# Side-chain recognition at the surface of an Lrp/AsnC regulator

The surface covered by the binder comprised helical residues, adjoining loops and a small piece of strand in an Lrp/AsnC family transcriptional regulator from Phenylobacterium aquaticum. A 94-residue minibinder met it mainly with side chains from its own strands. All structures and binding outcomes described here were computed, and none was measured experimentally.

Target sequence: MDETVEIRKIARLTAEYMISMVGLLTQSTGMDPTDILILNAVAAANVAHLLEDPEKVGVYWSKGMTIPFEARRPITSLAISESLGLPRETCRRRIKGLVAAGLLERMPGGLMAVQERADPVLMATTYAANAQLFRKLVRKLRKHGVEV

Starting binder sequence: GREATYVEVELEGEPEVTVEINGNPADPRRTDDGDIVVDVQSPDGVNVLVDADRTADNKWRATIEVKSPSDADVDVDVDGNEITLTIDAANASV

Structure prediction before any mutation:
Amino acid sequence: MDETVEIRKIARLTAEYMISMVGLLTQSTGMDPTDILILNAVAAANVAHLLEDPEKVGVYWSKGMTIPFEARRPITSLAISESLGLPRETCRRRIKGLVAAGLLERMPGGLMAVQERADPVLMATTYAANAQLFRKLVRKLRKHGVEV
Amino acid sequence: GREATYVEVELEGEPEVTVEINGNPADPRRTDDGDIVVDVQSPDGVNVLVDADRTADNKWRATIEVKSPSDADVDVDVDGNEITLTIDAANASV
């Protein structure tokens, strides 16, 4: 397959997945999409060091475990605004609201996403829905001749 | 490279915040909800966020975040409710 055509197919089909997940999250939480984006960016940053190294995350995943909070690293407000390209005042204000809502926690070194602790049933439902939408994406990619 | 400084403090009373970057003062502002903020992106590659908010009647929490060139001198001094942040980047002189 022409690499240019393949890249366009991937772009179109992954956009459907992204929009479906955003819709799911806004509907299930009632949260503003910007707050969802920030919360998920913090959550991703908190475990990024583990996901870059299969041996590190494998300590937990090979045993069927979730990553414990003790293994996660906090992330600063500045780093979140830089990674998302959002205005710093927007991130500052949204983070303050997320901390007040108990979805983010401040600690030495920055911010930790704590939604898994605060609402584990919602998070389990969300993870299952994401897995289902991702599997649908994979099936669509294969149907259109994208090797995955 | 780049370095990050993070300081979090709990204060008895409203903080007095003084920030100086390469000899230039950065004045704090008060937000609509009463927070005290210094938010600076300098052309020297120094990024500063000082964010202080009330947590109780006479208690405040301040976070001080600095991202700067690795050869910059970052000094954070907290004395009582006075926060002094002085940053001296190793760029060309002012």
């Amino acid at each position: 397959m022409d690499e240019t055509v393949e890249i366009r197919k991937i772009a179109r089909l992954t956009a459907e997945y992204m929009i479906s997940m955003v819709g799911l999250l806004t509907q299930s939480t009632g949260m503003d999409p910007t707050d969802i984006l920030i919360l998920n960016a913090v959550a991703a940053a908190n475990v990024a060091h583990l996901l870059e190294d299969p041996e590190k995350v494998g300590v937990y995943w090979s045993k069927g475990m979730t990553i414990p909070f003790e293994a996660r690293r906090p992330i600063t407000s500045l780093a979140i605004s830089e990674s998302l390209g959002l205005p710093r005042e927007t991130c500052r204000r949204r983070i303050k609201g997320l901390v007040a809502a108990g979805l983010l926690e401040r600690m030495p070194g920055g911010l930790m996403a704590v939604q898994e602790r605060a609402d584990p049933v919602l998070m389990a439902t969300t993870y299952a829905a994401n897995a289902q939408l991702f599997r649908k994406l994979v099936r669509k990619l294969r149907k259109h001749g994208v090797e995955v | 490279g780049r370095e990050a400084t993070y300081v979090e403090v709990e204060l008895e009373g409203e903080p007095e915040v003084t920030v100086e970057i390469n000899g230039n003062p950065a004045d704090p502002r008060r937000t609509d909800d009463g927070d005290i903020v210094v938010d600076v992106q300098s052309p020297d590659g120094v990024n500063v966020l000082v964010d202080a908010d009330r947590t109780a009647d006479n208690k405040w929490r301040a976070t001080i975040e600095v991202k700067s060139p690795s050869d910059a001198d970052v000094d954070v001094d907290v004395d009582g409710n006075e926060i002094t942040l002085t940053i001296d980047a190793a760029n060309a002189s002012v």

The target's helices presented basic Arg88, Arg92 and Lys96, acidic Glu82 and Glu89, and hydrophobic Leu78. Its Arg106 lay in a strand, followed by a loop from Met107 to Gly110. Each design was made from the current lead, initially the starting binder, and compared with it.

## Y6D

In the presence of Y6D, predicted binding appeared greatly diminished. The binder's Tyr6, in strand 1, had hydrogen-bonded to the backbone of target Met107 and rested against Pro108, Gly109 and Gly110. The variant could not be placed reliably. Glycines leave backbone exposed for a flat ring to cover, which a short, charged aspartate probably could not do.

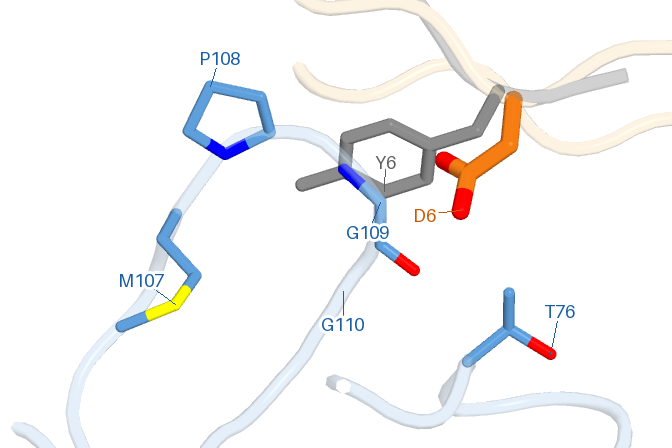
Y6D overlaid on the earlier pose near target Thr76 and Met107 to Gly110, with the old side chain gray, the new one orange and target residues blue. Throughout, dashed lines are the polar contacts of just the one model drawn; the text follows the consensus of the predictions, so the two can differ.

## L49V

Once L49V was introduced, binding was expected to decrease sharply relative to the current lead. The binder's Leu49, in strand 5, had made a hydrophobic contact with target Leu78, and no dependable arrangement emerged with valine. Although also nonpolar, valine may have been too short to reach.

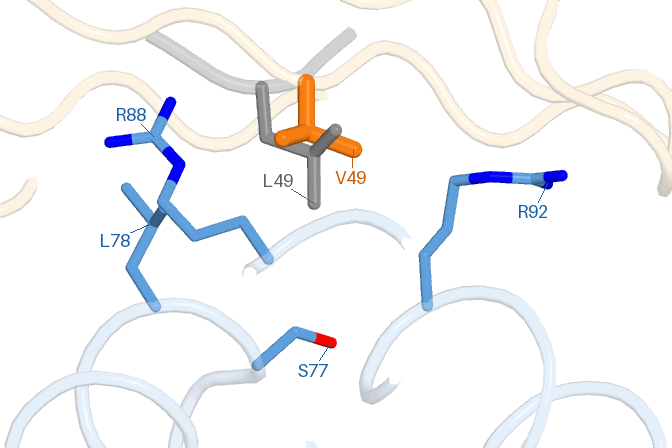
L49V overlaid on the earlier pose, with target Ser77, Leu78, Arg88 and Arg92.

## T63V

For the binder in complex with the target, T63V was predicted to enhance affinity. The binder's Thr63, in strand 6, had made no persistent contact, and valine only grazed target Arg106. Elsewhere, binder Asp33 lost its salt bridge to target Lys96, and binder Asn47 its hydrogen bond to target Arg88. These contacts did not explain the gain. The design became the current lead.

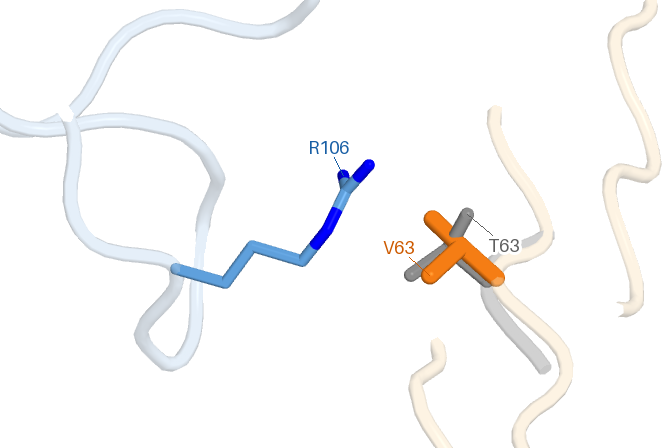
T63V beside target Arg106.

## Y6L and T31V

Applied to the current lead, Y6L with T31V strongly disfavored binding in the model. The binder's Tyr6 had covered the target loop, while its Thr31, in strand 3, had only brushed target Glu89 and Arg92. The variant's position was uncertain. Loss of the ring was a plausible cause, given Y6D, but the paired edits could not be separated.

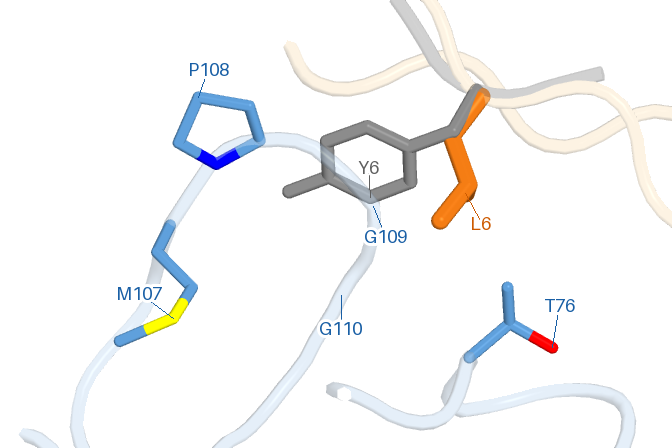
Y6L overlaid on the earlier pose, with target Thr76 and Met107 to Gly110.

## E8K

With E8K, predicted binding worsened greatly. The binder's Glu8, in strand 1, had lain in marginal contact with target Arg106 and Met107, and the lysine variant found no convincing placement. Reversing the charge beside an arginine may have introduced repulsion.

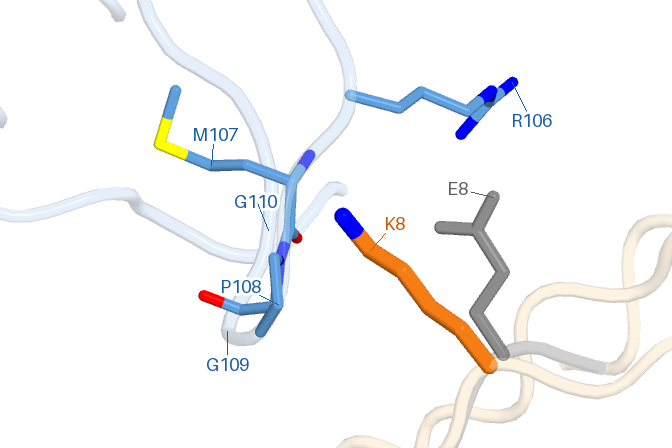
E8K overlaid on the earlier pose, with target Arg106 to Gly110.

## Q41E and N47V

In the presence of Q41E and N47V, modelled binding appeared enhanced. The binder's Gln41, in strand 4, had scarcely reached target Arg88, whereas glutamate formed a salt bridge with it. In strand 5, valine turned the glancing contacts of Asn47 into packing against target Leu78 and Arg88.

Binder Val48 lost a backbone hydrogen bond to target Arg88, and binder Glu65 its packing against target Thr76. Both edits suited an arginine, with its charged tip and aliphatic stem, though neither could be credited alone. Both were carried into the current lead.

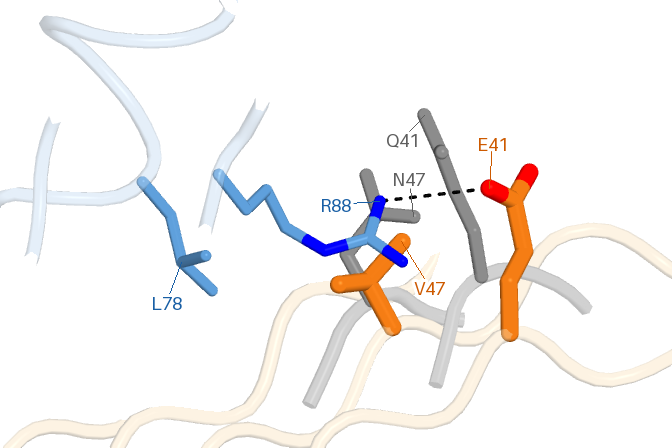
Q41E and N47V with target Leu78 and Arg88.

## E41F

Once E41F was considered, binding was expected to fall far below that of the current lead. Phenylalanine removed the carboxylate that had paired with target Arg88, and the complex was no longer predicted with confidence. Aromatic rings can stack against arginine, but this position apparently suited a polar, preferably acidic, group.

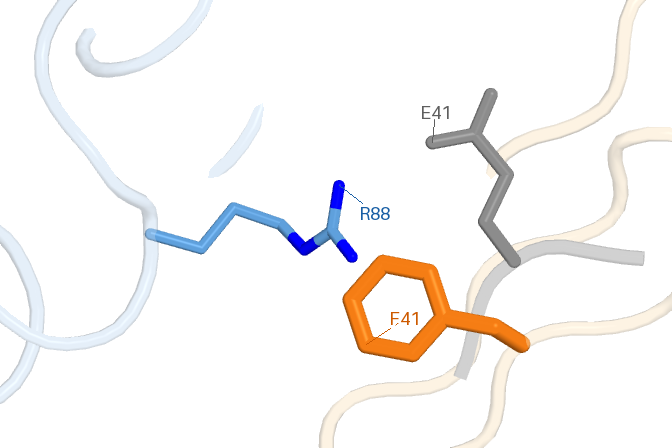
E41F overlaid on the earlier pose beside target Arg88.

## A4H

A4H was an affinity-neutral edit in the prediction. The binder's Ala4, in strand 1, had lacked a steady partner, while histidine leaned against target Thr76 and Leu78. Binder Glu65 gained a hydrogen bond to Thr76 but lost one to target Ser77. The added contact brought no clear benefit, and the edit was not kept.

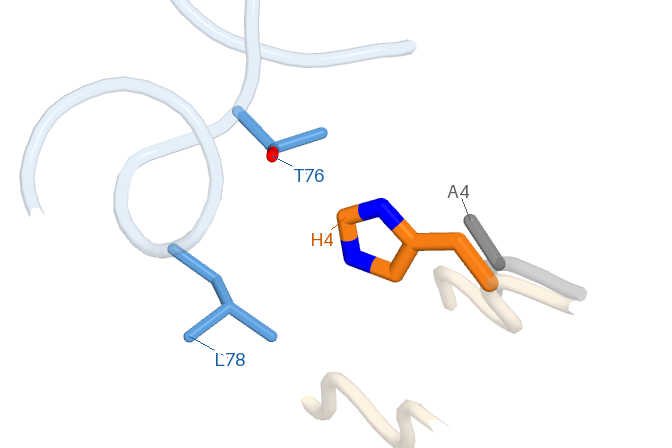
A4H with target Thr76 and Leu78.

## Y6N and E41R

Applied together, Y6N and E41R were predicted to disfavor binding strongly. The binder's Tyr6 had rested against target Thr76, Gly109 and Gly110, and its Glu41 had paired with target Arg88. No trustworthy complex was obtained. Either losing the ring or setting one arginine against another could have been responsible.

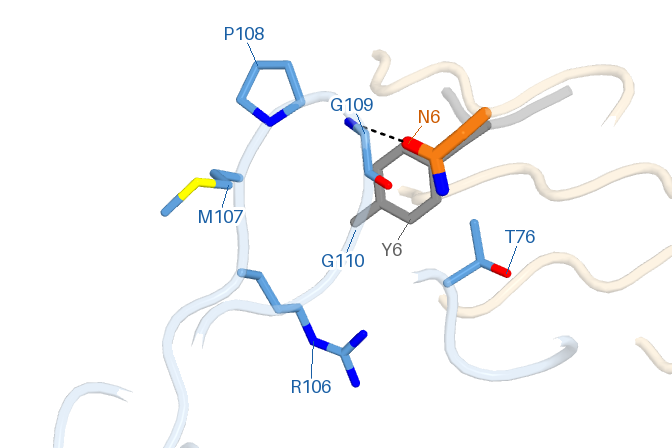
Y6N with target Thr76 and Arg106 to Gly110.

## V47D

With V47D, predicted binding held about level. The binder's valine had nestled against target Leu78 and Arg88, whereas aspartate formed a salt bridge with Arg88. Binder Val40 gained a backbone hydrogen bond to that arginine, and Glu65 again met target Thr76. Charge pairing apparently made up for the lost hydrophobic contact. The current lead retained valine.

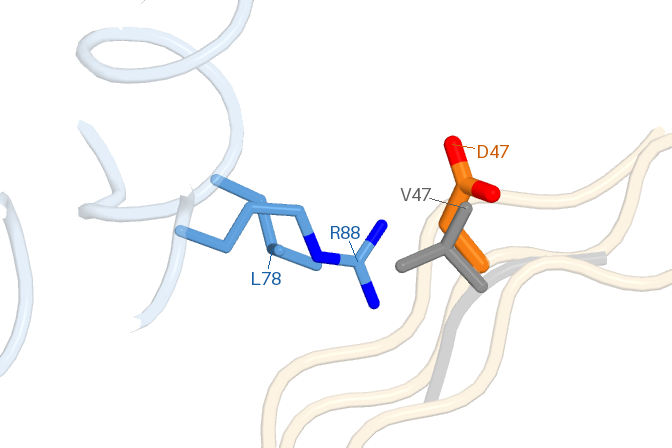
V47D with target Leu78 and Arg88.

## D53T

In the presence of D53T, computed binding appeared enhanced. The binder's Asp53, in strand 5, had formed a salt bridge with target Lys96. Threonine made a hydrogen bond instead, and binder Glu65 regained its packing against target Thr76. Because binder Asp35 already paired with this lysine, a neutral partner may have eased crowding among carboxylates. Threonine also suits strands better than aspartate does. This design became the current lead.

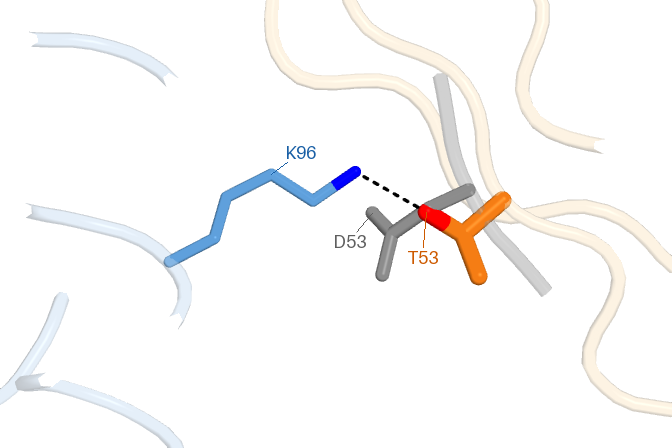
D53T beside target Lys96.

## E8D

Once E8D was introduced, binding was expected to decrease relative to the current lead. The binder's Glu8 had lain against target Arg106, but the shorter aspartate merely skimmed Met107. Elsewhere, binder Arg29 replaced Arg30 as the partner of target Glu89, and binder Asp35 gained a salt bridge to target Arg92. Together with the larger loss from E8K, this suggested that both charge and reach mattered.

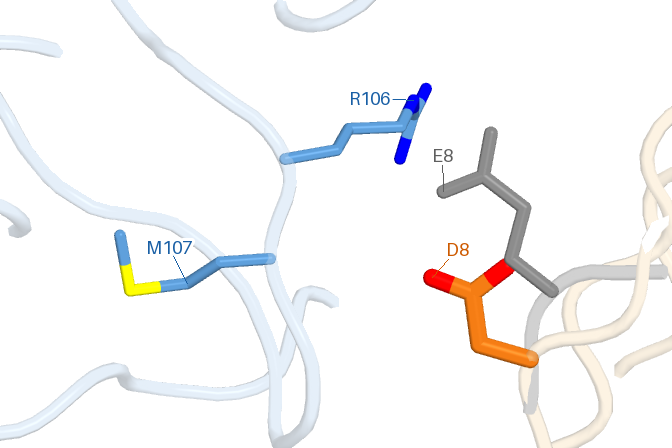
E8D with target Arg106 and Met107.

## D39N

D39N was predicted to be a strongly affinity-reducing edit. The binder's Asp39, in strand 4, had formed a salt bridge with target Arg88. Asparagine still lay against the arginine and hydrogen-bonded to it. Since the two side chains are nearly the same shape, the negative charge itself was probably what counted.

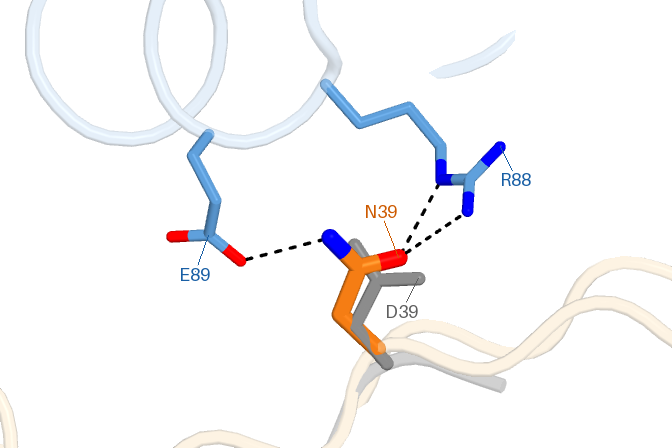
D39N with target Arg88 and Glu89.

## D35L

Applied to the current lead, D35L heavily disfavored modelled binding. The binder's Asp35, in strand 4, had paired with target Lys96, and the leucine variant could not be positioned with any certainty. Leucine offered no counter-charge and was probably ill suited to this basic patch.

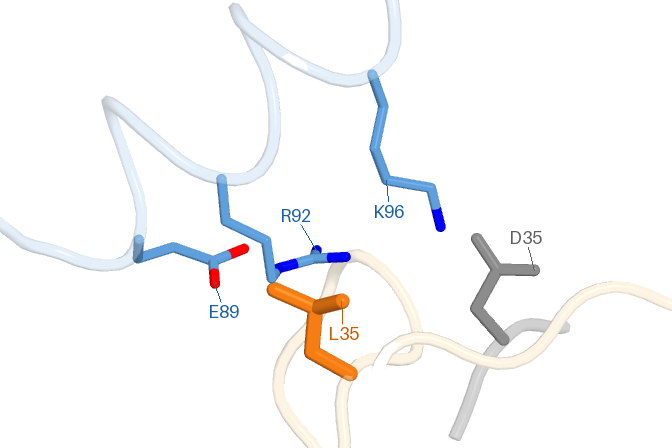
D35L overlaid on the earlier pose, with target Glu89, Arg92 and Lys96.

## D35E and L49Y

With D35E and L49Y, predicted binding worsened greatly. The binder's new glutamate kept the salt bridge to target Lys96 and added one to Arg92. Tyrosine, however, exchanged the close fit of Leu49 against target Leu78 for faint contacts with Ser77, Leu78, Arg88 and Arg92. Binder Lys67 came to rest against Leu78, and binder Arg30 lost its salt bridge to target Glu89. A poorly fitting tyrosine was a plausible cause, although neither edit was tested alone.

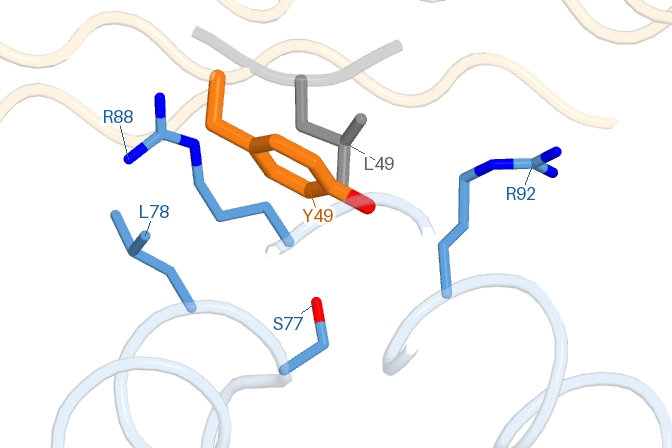
L49Y with target Ser77, Leu78, Arg88 and Arg92.

## What the target wanted from a binder

The best design combined Q41E, N47V, D53T and T63V. It was predicted to bind far better than the starting binder, with a confidently modelled interface.

Final binder sequence: GREATYVEVELEGEPEVTVEINGNPADPRRTDDGDIVVDVESPDGVVVLVDATRTADNKWRAVIEVKSPSDADVDVDVDGNEITLTIDAANASV

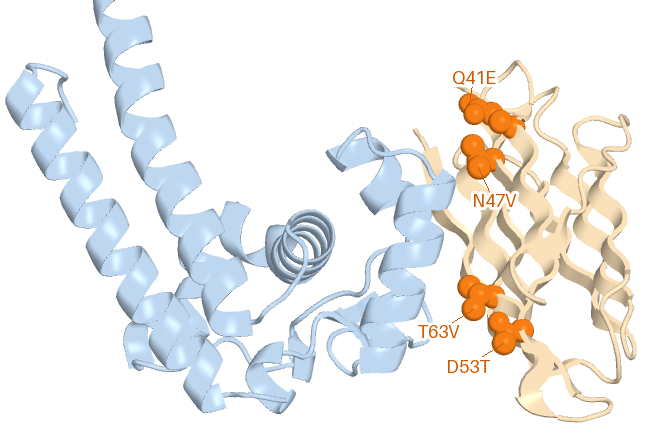
The final complex, with the target pale blue, the binder pale orange and side chains that differ from the start as orange spheres.

The predictions favored acidic binder residues along the target's basic helical face: Asp39 and Glu41 against Arg88, and Asp35 against Lys96. At binder position 53, however, neutral threonine was preferred to another acid. Binder Asp32 and Asp51 paired with target Arg92, Lys67 with Glu82, and Glu65 hydrogen-bonded to Ser77 and the Leu78 backbone, though these positions were never edited.

Elsewhere, the predictions favored particular shapes: binder Tyr6 over the target's glycine-containing loop, Leu49 against Leu78, and the long, acidic Glu8 together with Val63 beside Arg106. Binder position 47 accepted valine or aspartate about equally. The predictions argued against replacing the ring at position 6, resizing Leu49, shortening Glu8, placing positive charges opposite the target's arginines, or removing the charge at positions 35, 39 and 41.